# Substitutions in a minibinder designed against a bacterial GIY-YIG domain-containing protein

The target is a bacterial GIY-YIG domain-containing protein.

Target sequence: MNEAILYILYSPLHKAIKIGISDISGRRFASHRTKGWILIKYWHFFERDKARQVESIVLNTLRQRHGHFLDKADMPQNGYTETFDASKITRRALIRMVNKAIKES

Starting binder sequence: MSLDELYKEAKADADALREAYRESGASDKHVREKAQLPMNLFENIDNVYKAYKKKKKKKDDDDDDEEVELYREVFKDAAKYIKDFREDFVKENQ

This is the structural model for those sequences.
Amino acid sequence: MNEAILYILYSPLHKAIKIGISDISGRRFASHRTKGWILIKYWHFFERDKARQVESIVLNTLRQRHGHFLDKADMPQNGYTETFDASKITRRALIRMVNKAIKES
Amino acid sequence: MSLDELYKEAKADADALREAYRESGASDKHVREKAQLPMNLFENIDNVYKAYKKKKKKKDDDDDDEEVELYREVFKDAAKYIKDFREDFVKENQ
């Protein structure tokens, strides 16, 4: 199966928000849970390539406006370059960006 | 529904799914992999629920209404997915 989920996580500790992709099991976001990341929203895709396309659109927009937030010292596990300051980008705004990217794809 | 009620419902459905999965004897990799998602969704709201209760117990707290409503949406989405998955799983394995 080529199914995937696109997910948004929030870290209360870092005041950071993150976007990513996991297989259908949710294993990738679950691994971040042990570091205090909370799953805020997820989208199920029947095709992983579609999920990557949506993620790329959202990440390009976010990086143009904000740059990444956490560095390797803050988040030693993978994914620190996909984090953004939650005080500047609300969880709801990121959800709207994903939904818009889905409609435009 | 309140966060307490959504949590209780999701926990009951997750527990029932875990039992149904165990009884089914399913060993197919795809079935096993798909069944992990509802369990991971429950673990997520379990962590959120415990953190929420700890924060509320700590103080007479004027939680951001936006934050509480977001948590409610997270619980609704998870509870619905877990319930639907459990119902489909039971149906397909009976």
């Amino acid at each position: 199966m080529n199914e995937a989920i696109l997910y948004i996580l929030y870290s209360p500790l870092h005041k950071a928000i993150k976007i990513g992709i996991s297989d259908i099991s949710g294993r990738r976001f679950a691994s971040h849970r042990t570091k205090g990341w909370i799953l805020i929203k997820y989208w199920h895709f029947f095709e992983r390539d579609k999920a990557r396309q949506v993620e790329s659109i959202v990440l390009n927009t976010l990086r143009q406006r904000h740059g990444h937030f956490l560095d390797k010292a803050d988040m030693p596990q993978n994914g620190y370059t996909e984090t953004f300051d939650a005080s500047k980008i609300t969880r709801r705004a990121l959800i709207r960006m994903v939904n818009k990217a889905i409609k435009e794809s | 529904m309140s966060l307490d009620e959504l949590y209780k419902e999701a926990k009951a459905d997750a527990d029932a799914l875990r039992e149904a999965y165990r009884e089914s004897g399913a060993s197919d990799k795809h079935v096993r992999e798909k069944a992990q998602l509802p369990m991971n969704l429950f673990e997520n709201i379990d962590n959120v629920y415990k953190a929420y209760k700890k924060k509320k117990k700590k103080k007479d707290d004027d939680d951001d209404d936006e934050e509480v409503e977001l948590y409610r949406e997270v619980f609704k989405d998870a509870a619905k997915y877990i319930k639907d998955f459990r119902e489909d799983f039971v149906k397909e394995n009976q």

All structures and outcomes described here are computed predictions, and none has been measured experimentally.

## Candidate 1: p.Leu37Phe

The substitution p.Leu37Phe, in binder helix 2, is predicted to improve binding. Phenylalanine keeps leucine's packing against target Ile5, Ser25 and Phe29 and its backbone hydrogen bond with Ser25, and also reaches target Tyr42 and His44. The broad ring probably fills this aromatic-rich patch more completely. This candidate becomes the parent sequence, on which further substitutions are made and judged.

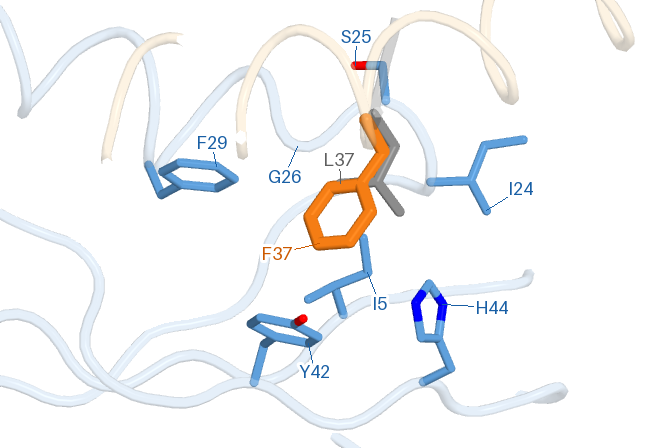
Binder p.Leu37Phe (old side chain gray, new orange) with target Ile5, Ser25, Phe29, Tyr42 and His44 (blue). These views use one predicted model apiece and draw its polar contacts as dashes; some don't hold up in repeat predictions, and the text doesn't count them.

## Candidate 2: p.Val74Asp and p.Tyr81His

Together, p.Val74Asp and p.Tyr81His in helix 3 rank far lower than the parent sequence. In the parent, Val74 rests against target Ile40, while Tyr81 packs against and hydrogen-bonds to target His44. The candidate cannot be placed reliably. A charge beside nonpolar Ile40 may be costly, but neither substitution is isolated.

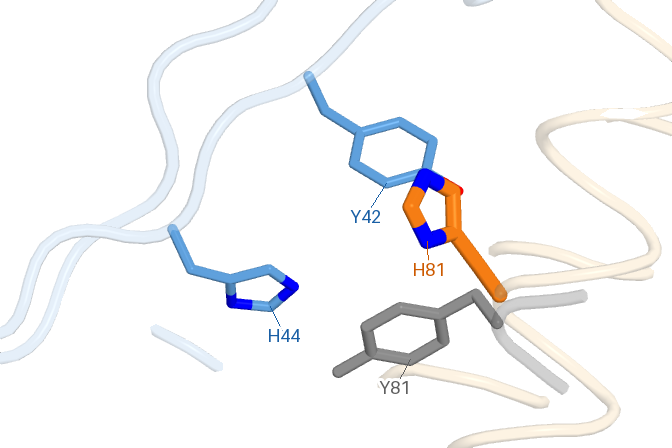
Binder p.Tyr81His, overlaid on the parent pose, with target Tyr42 and His44.

## Candidate 3: p.Glu73Tyr and p.Val74Asn

Combining p.Glu73Tyr and p.Val74Asn is predicted to impair binding severely. Binder Glu73 only grazes target Arg91, and tyrosine finds no stable partner. Asn74 still meets target Ile40, while binder Asn47 loses target Arg33. A polar amide may suit Ile40 poorly, although either helix 3 change could contribute.

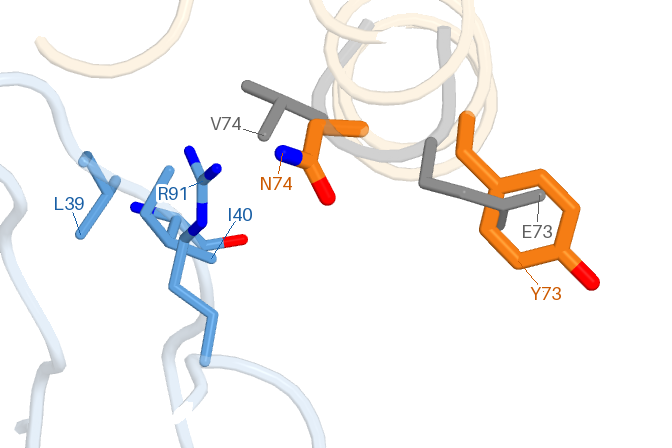
Binder p.Glu73Tyr and p.Val74Asn with target Leu39, Ile40 and Arg91.

## Candidate 4: p.Phe37Ile

With p.Phe37Ile, the design ranks far lower. Of the ring's target partners, isoleucine retains only Ile5, and the backbone hydrogen bond to target Ser25 disappears. The shorter, β-branched side chain apparently cannot span the patch. Binder Glu43 trades packing for a salt bridge with target Arg33, and binder Tyr81 gains target Tyr42, without making up the loss.

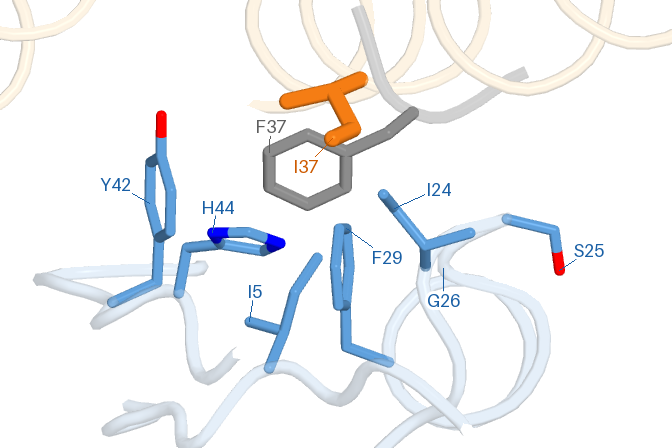
Binder p.Phe37Ile with target Ile5, Ser25, Phe29, Tyr42 and His44.

## Candidate 5: p.His30Leu and p.Phe37Thr

The helix 2 pair p.His30Leu and p.Phe37Thr ranks far lower and yields no dependable pose. Binder His30 has no persistent contact to lose, so removal of the well-packed Phe37 ring is the likelier cause, though the effects are not separated.

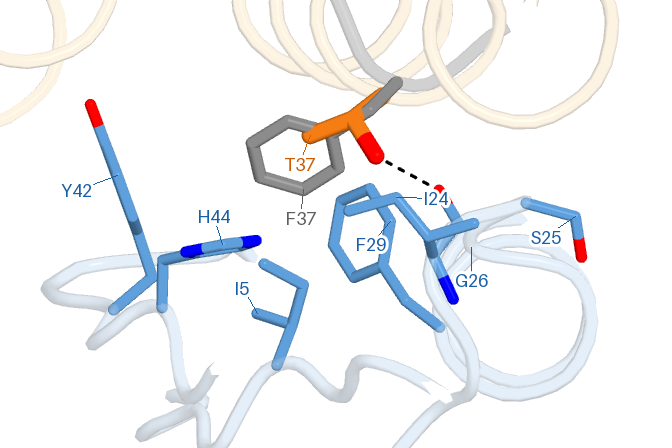
Binder p.Phe37Thr with target Ile5, Ser25, Phe29, Tyr42 and His44.

## Candidate 6: p.Leu41Tyr and p.Val74Arg

Predicted binding is greatly impaired by p.Leu41Tyr with p.Val74Arg. In the parent sequence, Leu41 on helix 2 contacts target Tyr42, and Val74 contacts target Ile40. Both nonpolar side chains become larger and more polar, which may disrupt the fit, but the pose is too uncertain to show how.

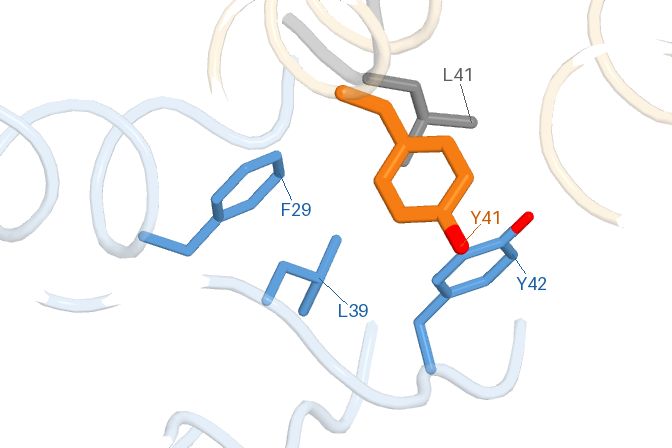
Binder p.Leu41Tyr, overlaid on the parent pose, with target Phe29, Leu39 and Tyr42.

## Candidate 7: p.Leu41Tyr

On its own, p.Leu41Tyr also ranks far lower. Tyrosine keeps target Tyr42 and adds Leu39, while binder Asn44 and Tyr81 gain target Phe29 and Tyr42, respectively. However, binder Phe37 loses target Phe29 and His44, and binder Asn47 loses target Arg33. The extra bulk seems to displace Phe37, one helical turn away.

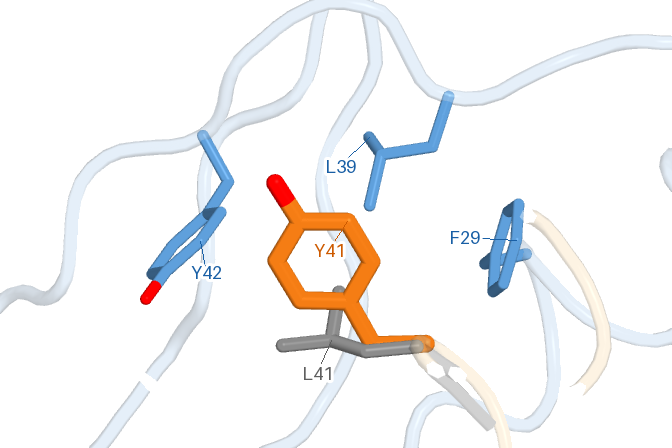
Binder p.Leu41Tyr with target Phe29, Leu39 and Tyr42.

## Candidate 8: p.Lys34Val and p.Leu70Trp

The candidate carrying p.Lys34Val in helix 2 and p.Leu70Trp in helix 3 ranks lower. Both positions keep their target partners: Ile24 for position 34, and Ile40 and Arg91 for position 70. Binder Asn47 loses target Arg33, but the contacts do not clearly explain the decline.

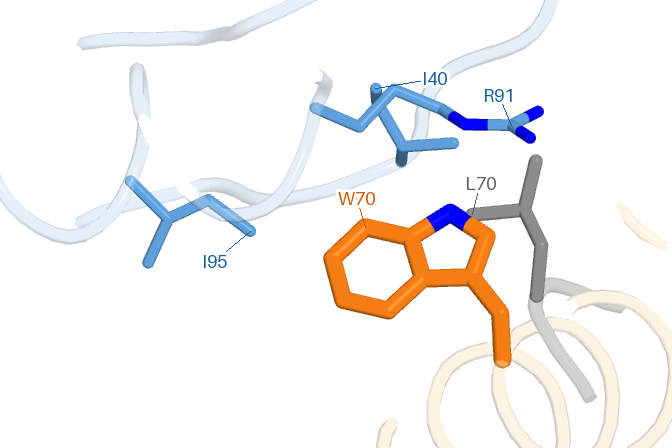
Binder p.Leu70Trp with target Ile40, Arg91 and Ile95.

## Candidate 9: p.Leu41Lys and p.Glu73Val

Pairing p.Leu41Lys with p.Glu73Val is predicted to impair binding greatly, and no reliable complex emerges. Binder Leu41 lies against target Tyr42, whereas Glu73 merely brushes target Arg91. The new charge at position 41 is therefore the more plausible cause, though this pair cannot establish it.

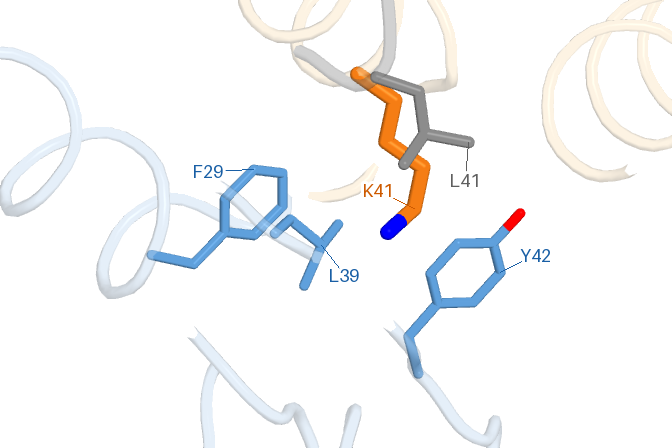
Binder p.Leu41Lys, overlaid on the parent pose, with target Phe29, Leu39 and Tyr42.

## Candidate 10: p.Lys34Arg and p.Phe37Gly

With p.Lys34Arg and p.Phe37Gly, the binder ranks far lower. Position 34 leaves target Ile24, and glycine keeps none of phenylalanine's contacts. Binder Gln36 also loses target Ser25, and binder Glu43 and Asn47 lose target Arg33. Glycine may both empty the patch and loosen helix 2, though arginine's share is unknown.

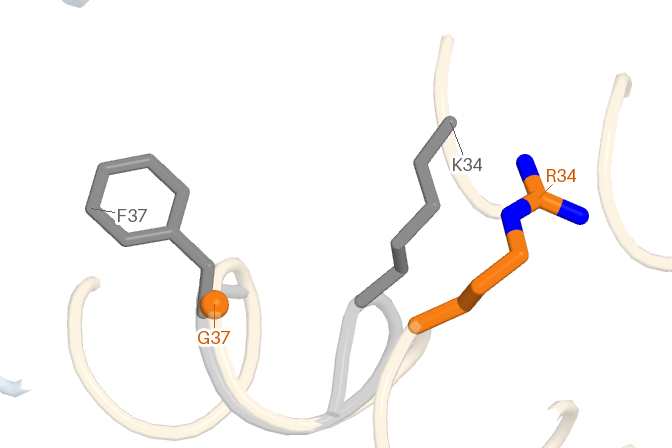
Binder p.Lys34Arg and p.Phe37Gly, with the parent overlaid on the new pose and no target residue near enough to draw.

## Candidate 11: p.Leu41Pro

Introducing p.Leu41Pro is predicted to impair binding severely. Contact with target Tyr42 vanishes and the binder shifts, losing the Gln36 and Phe37 packing and the Asn40 hydrogen bond at target Ser25. New contacts with target Tyr10 and Arg33 do not compensate. Proline lacks a backbone amide hydrogen and probably distorts helix 2.

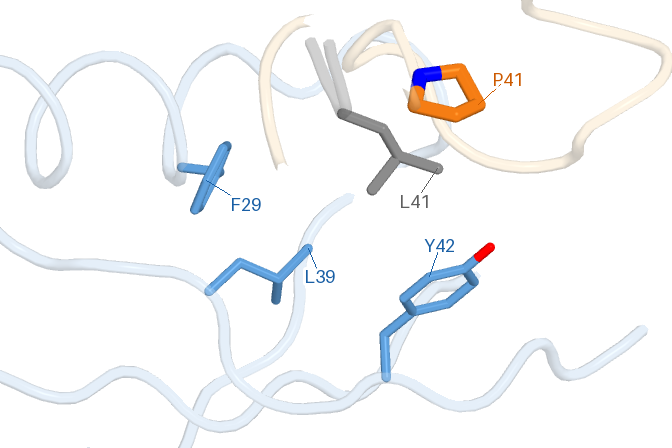
Binder p.Leu41Pro with target Phe29, Leu39 and Tyr42.

## Candidate 12: p.Leu41Lys

Alone, p.Leu41Lys ranks far lower. Lysine still lies against target Tyr42, but binder Phe37 loses target His44, and new polar contacts with target Arg33 and Tyr10 bring no rescue. Taken with tyrosine and proline, this suggests that position 41 needs a nonpolar, helix-compatible residue of about leucine's size.

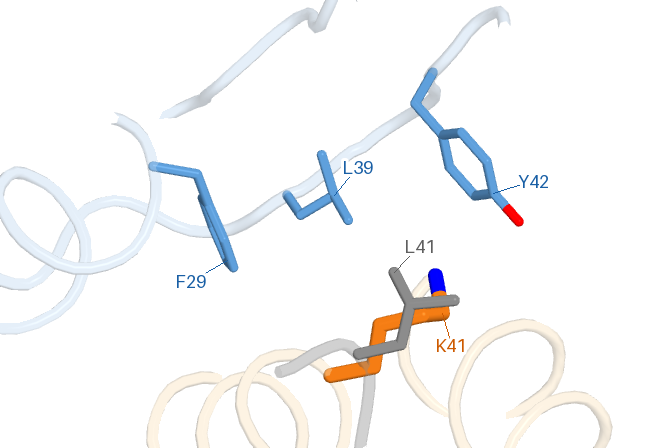
Binder p.Leu41Lys with target Phe29, Leu39 and Tyr42.

## Candidate 13: p.Asp77Thr

The helix 3 substitution p.Asp77Thr is predicted to impair binding. Aspartate makes glancing contact with target Lys41, Tyr42 and Arg91, and threonine only with Tyr42. Because charges attract at a distance, losing a carboxylate near two basic residues may matter even without close packing.

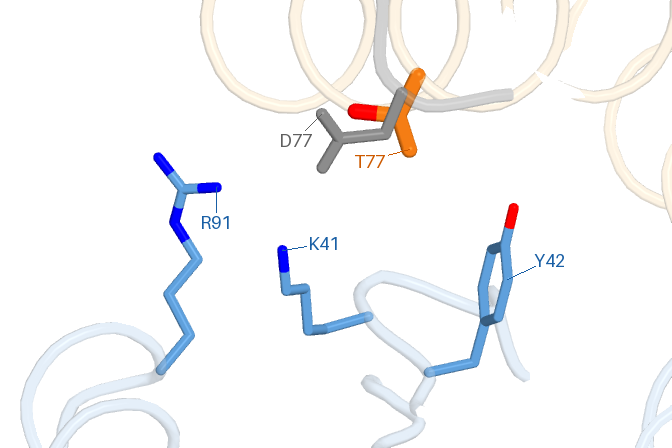
Binder p.Asp77Thr with target Lys41, Tyr42 and Arg91.

## Candidate 14: p.Gln36Val

The ranking is essentially unchanged by p.Gln36Val, which is not retained. Either side chain on helix 2 rests against target Ser25, suggesting that this contact does not depend on glutamine's amide.

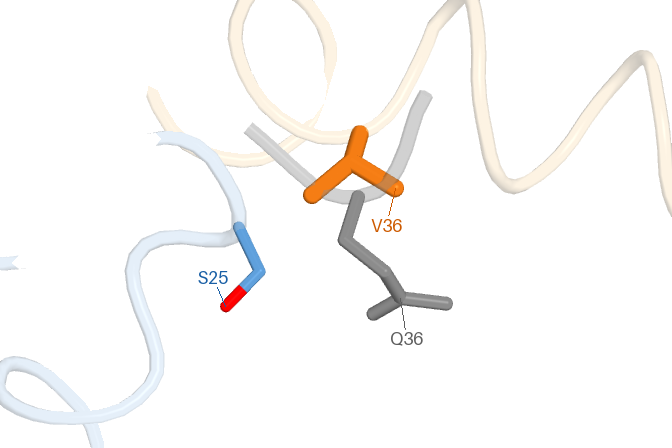
Binder p.Gln36Val with target Ser25.

## Candidate 15: p.Val74Gln

The p.Val74Gln candidate ranks lower. Glutamine exchanges packing against target Ile40 for a hydrogen bond to the backbone of target Leu39, and binder Asn47 loses target Arg33. Nonpolar contact appears more valuable here than the added hydrogen bond.

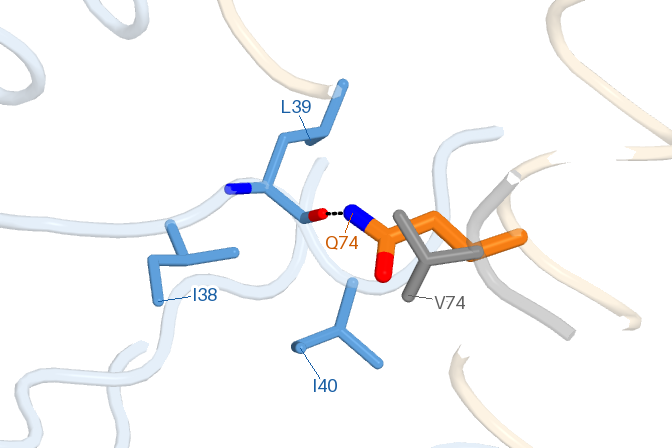
Binder p.Val74Gln with target Ile38, Leu39 and Ile40.

## Candidate 16: p.Tyr81Arg

The substitution p.Tyr81Arg is predicted to impair binding. Packing and hydrogen bonding move from target His44 to Tyr42, and binder Phe37 also loses His44. Arginine brings its positive charge close to target Lys41, so repulsion probably adds to the cost.

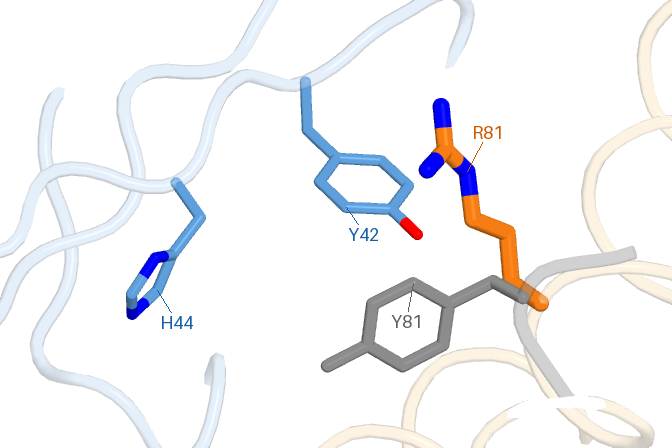
Binder p.Tyr81Arg with target Tyr42 and His44.

## Candidate 17: p.His30Arg and p.Val74Ile

Together, p.His30Arg and p.Val74Ile rank higher, and both enter the parent sequence. Where histidine has no lasting contact, Arg30 forms a salt bridge with target Glu3. Ile74 keeps target Ile40 with a slightly larger nonpolar side chain, and binder Tyr81 gains target Tyr42. Charge pairing, fuller packing or both may be responsible.

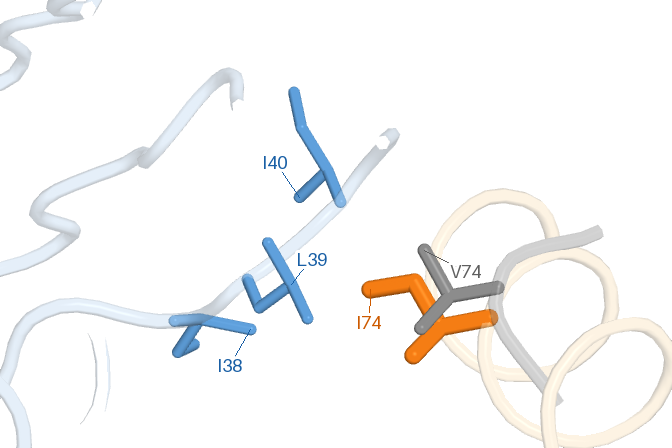
Binder p.Val74Ile with target Ile38, Leu39 and Ile40.

## Candidate 18: p.Gln36Met

With p.Gln36Met, the design ranks about level with the new parent sequence, which stays as it is. Methionine contacts target Ser25 as glutamine and valine do, consistent with a tolerant position.

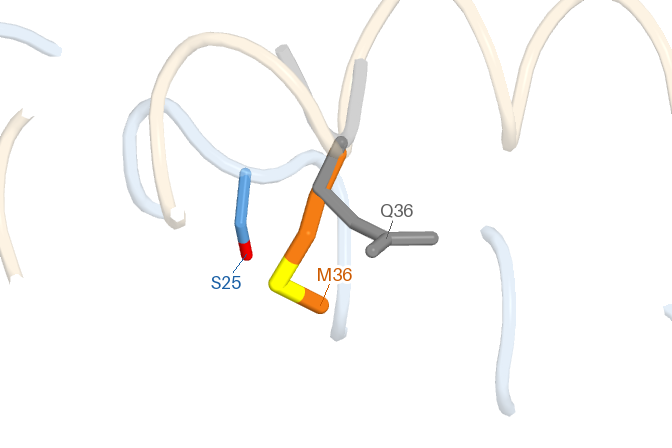
Binder p.Gln36Met with target Ser25.

## Final design: p.His30Arg, p.Leu37Phe and p.Val74Ile

Candidate 17 is the best overall. It ranks far higher than the starting binder, and its interface is predicted with confidence.

Final binder sequence: MSLDELYKEAKADADALREAYRESGASDKRVREKAQFPMNLFENIDNVYKAYKKKKKKKDDDDDDEEVELYREIFKDAAKYIKDFREDFVKENQ

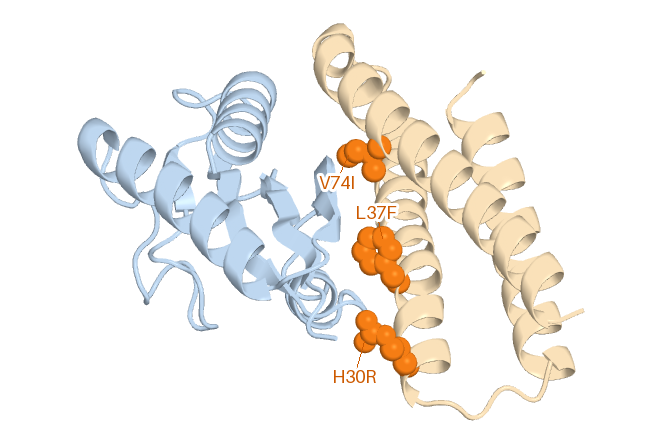
The final complex, with the target pale blue, the binder pale orange and side chains that differ from the start as orange spheres.

The predictions favor a closely fitted nonpolar core. Binder position 37 does best with phenylalanine, spanning target Ile5, Ser25, Phe29, Tyr42 and His44. Position 41 favors leucine against target Tyr42, position 74 valine or isoleucine against target Ile40 alongside binder Leu70, and position 81 tyrosine against target His44. Binder Asn40 and Asn44 hydrogen-bond to the target backbone, although neither is varied.

Around this core, the predictions favor complementary charge: aspartate at binder position 77, acidic residues facing target Arg91 and Arg92, and possibly arginine at position 30 facing target Glu3. Position 36 accepts varied side chains. The predictions disfavor small or β-branched residues at 37, added bulk, positive charge or proline at 41, polar residues at 74 and positive charge at 81, even where such substitutions create new contacts.